The starting design was a 91-residue minibinder that laid two helices across its target, a DUF1902 domain-containing protein from a Poribacteria bacterium.

Target: MEVENPKFKRKLFHLDVLIEKQTDCYTAHCLQLDLVTDGDTKADAEAMIVDAISEQITFAIENNLMDHLFQPAPPAEWRKLLYSNHTKKVTLDSEI

Starting design: MKKIEILIEIVKEEKIILKELIKLLRKIFEEIKKLKEIISSIPPDDPDYKELKKILSELKLEAFKLQKPIYYLRQRISSYEEEIEEMEEEQ

Here is the predicted structure of the unmutated complex.
Amino acid sequence: MEVENPKFKRKLFHLDVLIEKQTDCYTAHCLQLDLVTDGDTKADAEAMIVDAISEQITFAIENNLMDHLFQPAPPAEWRKLLYSNHTKKVTLDSEI
Amino acid sequence: MKKIEILIEIVKEEKIILKELIKLLRKIFEEIKKLKEIISSIPPDDPDYKELKKILSELKLEAFKLQKPIYYLRQRISSYEEEIEEMEEEQ
Repeated sequence: MEVENPKFKRKLFHLDVLIEKQTDCYTAHCLQLDLVTDGDTKADAEAMIVDAISEQITFAIENNLMDHLFQPAPPAEWRKLLYSNHTKKVTLDSEI
Repeated sequence: MKKIEILIEIVKEEKIILKELIKLLRKIFEEIKKLKEIISSIPPDDPDYKELKKILSELKLEAFKLQKPIYYLRQRISSYEEEIEEMEEEQ
């Protein structure tokens, strides 16, 4: 433990984000949480899903709702990871 | 109307609803981000600080609660799409 302002970090989860081009936007889908956001660009969608993941996990920790957090996406979405060129791994470094 | 055509129509309508829910969720996350910036710019003894923190907590709860209906709708759409795919492969 360091001196002032000790930092508590939870052990990291490797989260899978599937990014898909839609007609007029991009969607980002976190498969472990079944959490989806969108953006006007791929970069916007990526930034938004990272923020959304952080908010949902933080909220669940603060309110003892972790049992309600991990709801995996349908199998069809997980199969897309095998063939999609547009995936992202997210490592969450969450404070308690 | 054939069963497969009915399922395709149902999936189409449910995807429209899902898209609207996802847009709502995104807007809630955008409002959360904006409100966090506003709160961080005022001192904790500002008379508005406590009320803004309450609103922020309510937005976070809304985003969290919205996940359940999105989850179930996506599961149902996926199940229907698998059924449609199986019907197309039978003949």

All structures here were modeled, and the effects on binding are estimates that no experiment has tested.

On the binder's first helix, F29 sat among target L35, A52, E55 and Q56, while R26 paired with target D38. On the second, F64 occupied a largely hydrophobic patch formed by target F59, A60, L65, H68 and L69. Binder K36 and K60 both formed salt bridges to target E55, and binder R74 formed another to target D34.

The first candidate, E30T, left predicted affinity about the same and was not kept. Glutamate and threonine each only grazed target M48, so little changed at the interface.

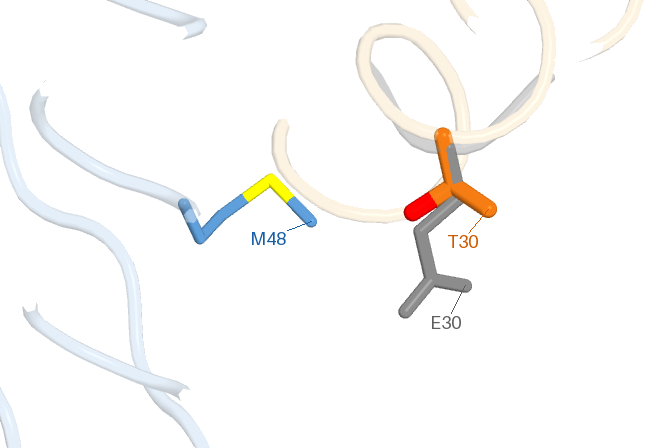
E30T beside target M48, with the old side chain in gray, the new in orange and target residues in blue. Throughout, dashed lines are the polar contacts of just the one model drawn; only those that persist from model to model count as bonds in the text.

Q67N with Q75M was computed to be strongly unfavorable. Binder Q67 had lightly brushed target L33, D34, L35 and Q56, while Q75 had hydrogen-bonded to the backbone of target P72. Methionine cannot make that bond, but the candidate could not be placed reliably, and neither mutation could be blamed alone.

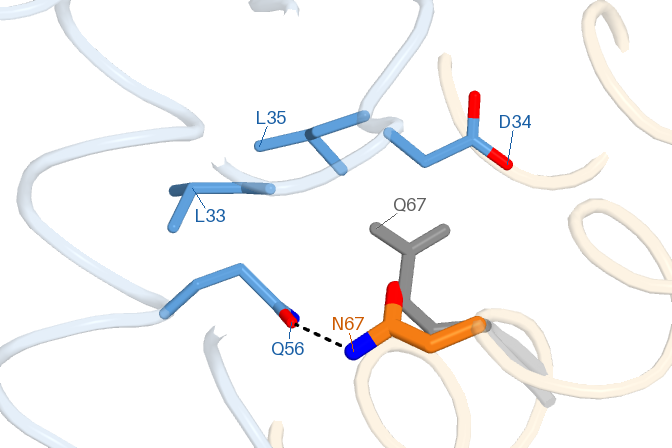
Q67N with target L33, D34, L35 and Q56.

With I32T, predicted affinity was lower. Isoleucine had rested against target E55, and the smaller, more polar threonine may have covered it less well, though the model offered no dependable arrangement to inspect.

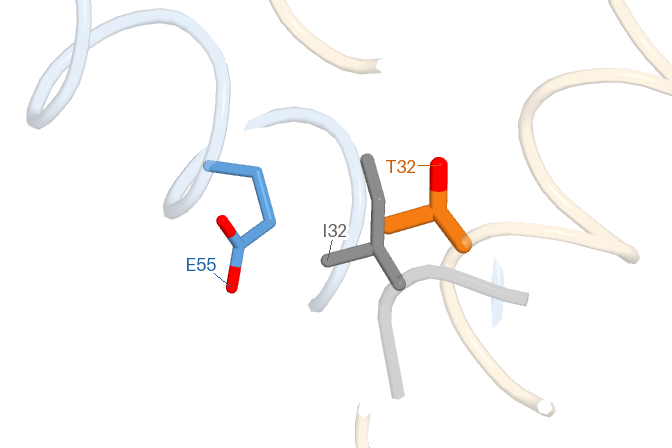
I32T beside target E55.

Q75I was also computed to be unfavorable, and the binding mode became uncertain. Isoleucine might have suited target P74, but it gave up the hydrogen bond to target P72, which plausibly mattered in this background.

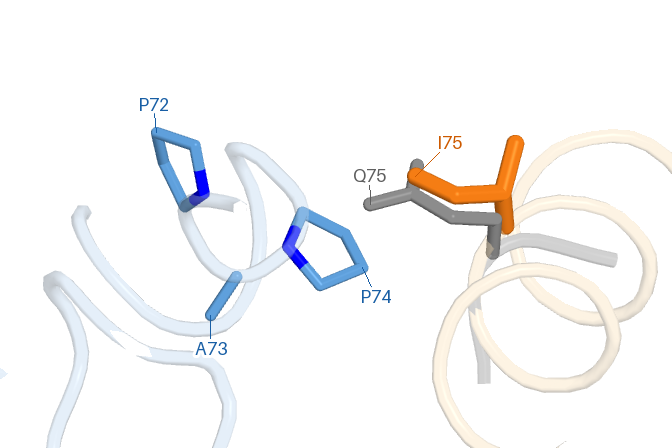
Q75I with target P72, A73 and P74.

R74K gave much lower predicted affinity. Arginine had lain against target H29 and P74 while pairing with target D34. Lysine kept the charge yet yielded no convincing complex, suggesting that the reach and flat shape of the guanidinium group counted too.

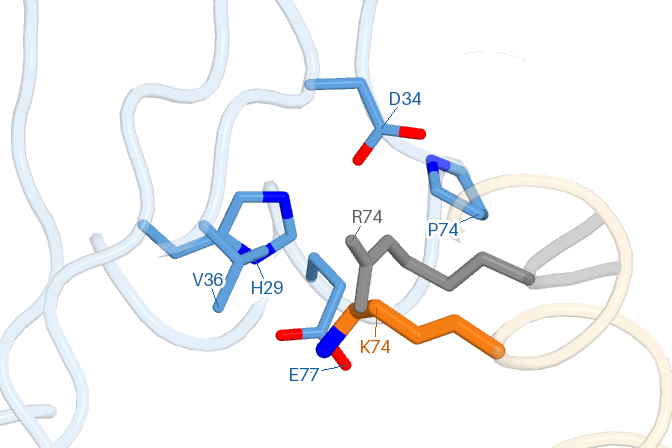
R74K among target H29, D34, V36, P74 and E77.

The combination of A63N and R74N was computed to be strongly unfavorable, again without a reliable placement. Binder A63 had only skimmed target Q56, so losing the salt bridge to target D34 seemed the likelier cause, although the two mutations were not separated. The starting design remained the incumbent.

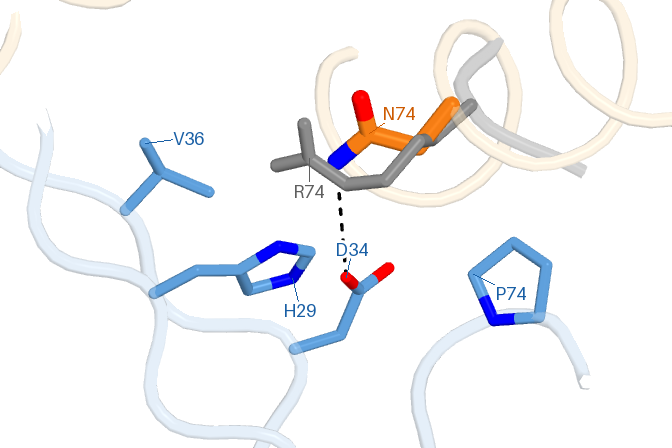
R74N among target H29, D34, V36 and P74.

With F64W, predicted affinity was higher, and this candidate became the incumbent. Tryptophan met target F59, A60, L65, H68 and L69 just as phenylalanine had, and its larger ring probably covered that hydrophobic surface more fully.

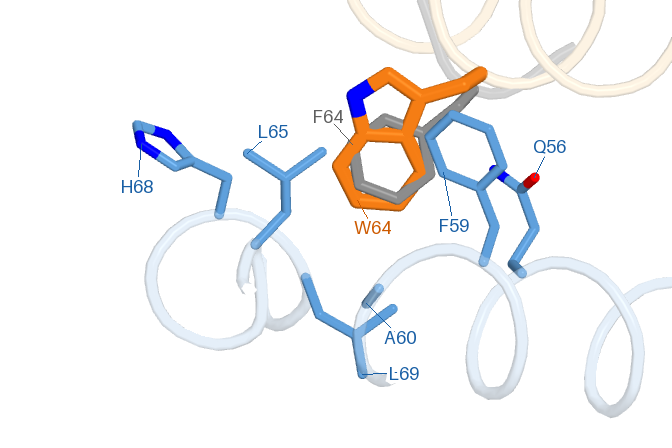
F64W with target Q56, F59, A60, L65, H68 and L69.

E30Q was computed to be neutral and was set aside. Glutamine leaned on target M48 as the incumbent's glutamate did, so the contact apparently had no need of a charge.

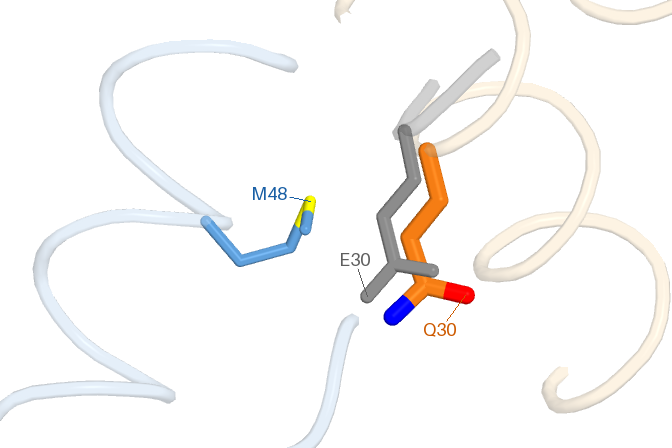
E30Q beside target M48.

Y71H was computed to be favorable and was carried forward with W64. Histidine preserved tyrosine's contacts with target D34 and Q71 and added a hydrogen bond to that aspartate. Nearby, binder Q67 gained a hydrogen bond to the backbone of target L33, while binder Q75 lost its bond to target P72. The compact polar ring seemed a better partner for this acidic spot.

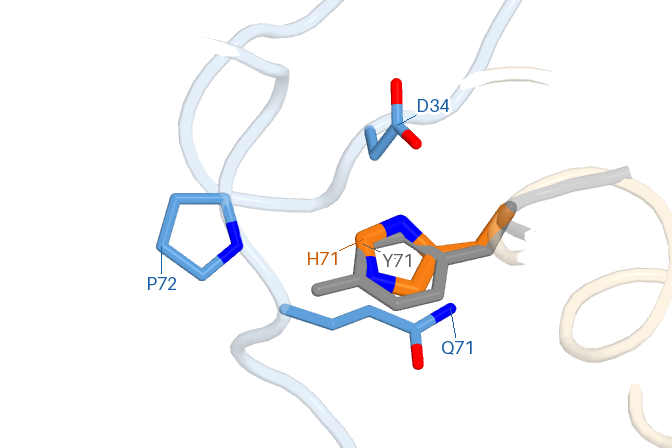
Y71H with target D34, Q71 and P72.

For I32E with K60N, predicted affinity was far lower. The new glutamate put a negative charge beside target E55, while asparagine reduced the salt bridge with that residue to a hydrogen bond. Binder Q67 also lost its bonds to the backbone of target L33 and D34. Either mutation could have contributed, and neither was kept.

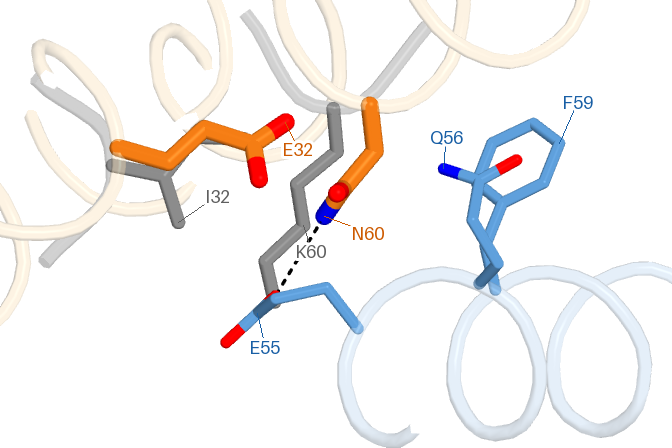
K60N and I32E with target E55, Q56 and F59.

K60E alone was computed to be strongly unfavorable. Contact with target F59 survived, but the salt bridge to target E55 became a close approach of like charges, presumably repulsive. Binder Q67 again lost both backbone bonds.

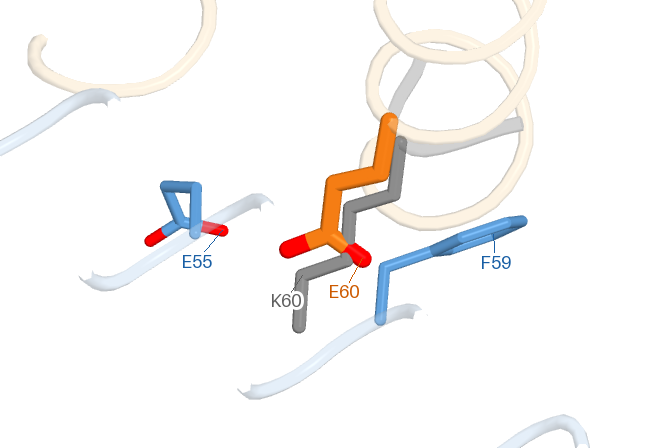
K60E beside target E55 and F59.

K60R with R74K lowered predicted affinity, so the incumbent stood. Arginine at binder position 60 reproduced lysine's contacts with target E55 and F59. Lysine at 74 kept the salt bridge to target D34 and hydrogen-bonded to target H29, but lost target P74 and the bond to the D34 backbone. Given the earlier result for R74K alone, that mutation was the more probable cause.

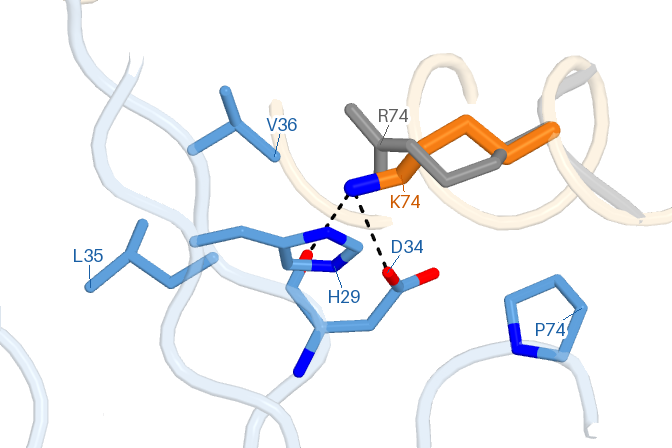
R74K with target H29, D34, L35, V36 and P74.

After H71L, predicted affinity was much lower. Leucine still touched target D34 but could not hydrogen-bond to it, and contact with target Q71 disappeared, as did the backbone bonds made by binder Q67. Histidine appeared to support a polar network that a purely hydrophobic side chain could not, and it was retained.

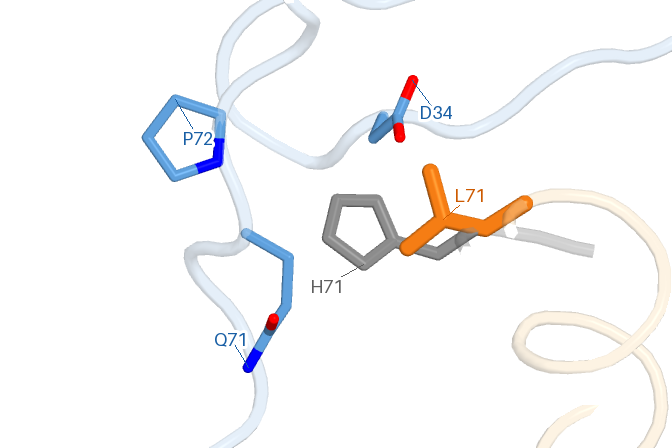
H71L with target D34, Q71 and P72.

R26V with the reversion W64F was computed to be about neutral, leaving the incumbent in place. Valine touched target T37 instead of D38 and M48, giving up a salt bridge, and phenylalanine lost tryptophan's contact with target Q56. The contacts did not explain why these losses cost so little. Valine may have compensated, or tryptophan may have mattered less in this background.

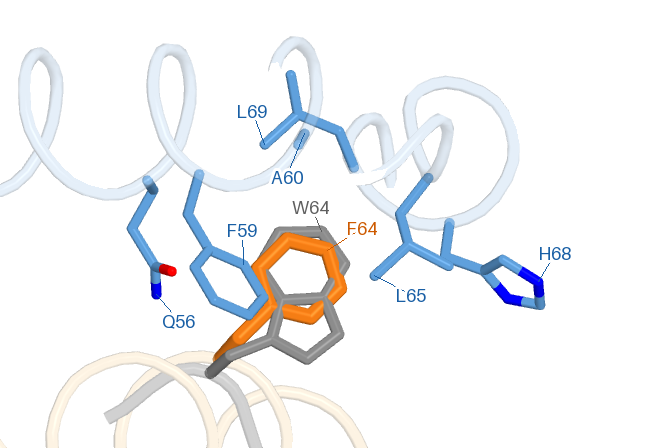
W64F with target Q56, F59, A60, L65, H68 and L69.

D48E with Q75M gave higher predicted affinity, and both entered the incumbent. Binder residue 48 made no consistent target contact in either form, whereas methionine settled against target P74, which glutamine by then only grazed. That nonpolar contact was a plausible source of the gain, though it was not isolated. Unlike in the earlier candidates at position 75, there was no longer a hydrogen bond to target P72 to sacrifice.

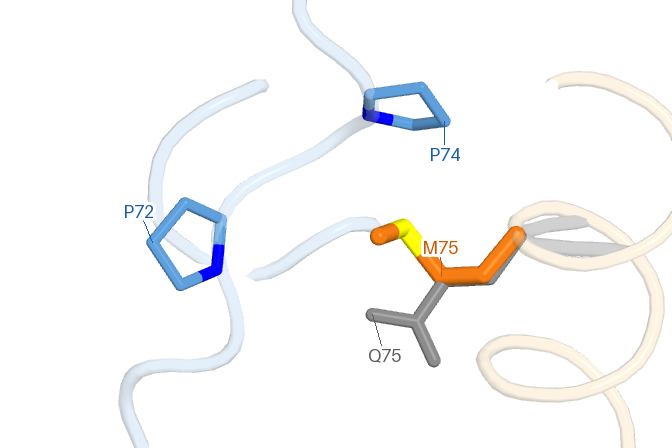
Q75M beside target P72 and P74.

K36Y left predicted affinity essentially unchanged and was not adopted. A tyrosine hydrogen bond replaced the salt bridge to target E55, while binder I22 gained contact with target T37 and D38, and binder R26 with target M48. These changes may have balanced out.

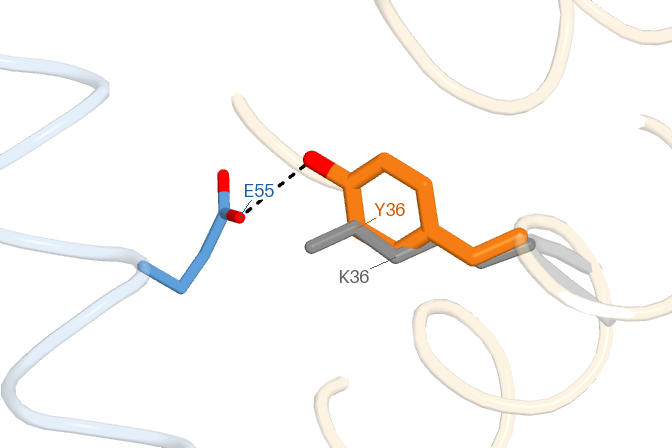
K36Y beside target E55.

The best design carried D48E, F64W, Y71H and Q75M. Its predicted affinity was far higher than that of the starting design, and its interface was modeled with confidence.

Final design: MKKIEILIEIVKEEKIILKELIKLLRKIFEEIKKLKEIISSIPPDDPEYKELKKILSELKLEAWKLQKPIHYLRMRISSYEEEIEEMEEEQ

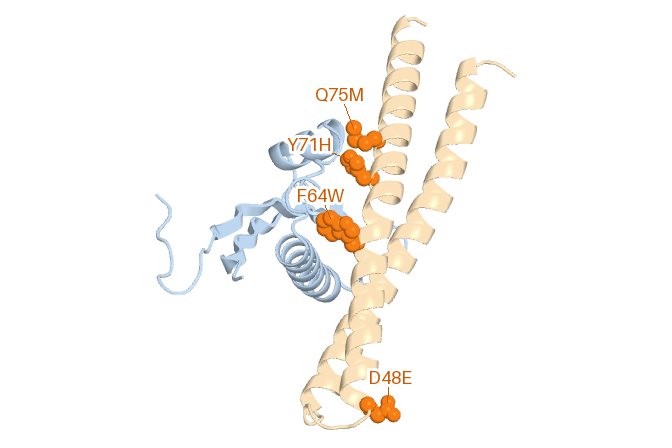
The final complex, with the target in pale blue, the binder in pale orange and side chains that differ from the start as orange spheres.

Taken together, the predictions favored a large aromatic residue at binder position 64, with tryptophan preferred in the direct comparison, over the patch around target F59 and L69. Around target D34 they favored a specific polar arrangement on the binder: arginine at 74, histidine at 71 and glutamine at 67 reaching the target backbone. Beside target E55, they favored a positive charge at binder position 60 and isoleucine at 32. Methionine at binder position 75 suited target P74 in the H71 background, with the caveat that it arrived alongside D48E. Binder F29 stayed central to the interface but was never varied, while positions 30 and 36 tolerated the mutations tried. The changes to avoid, by these predictions, were acidic side chains near target E55, threonine at binder position 32, leucine at 71 and replacement of binder R74, even by lysine.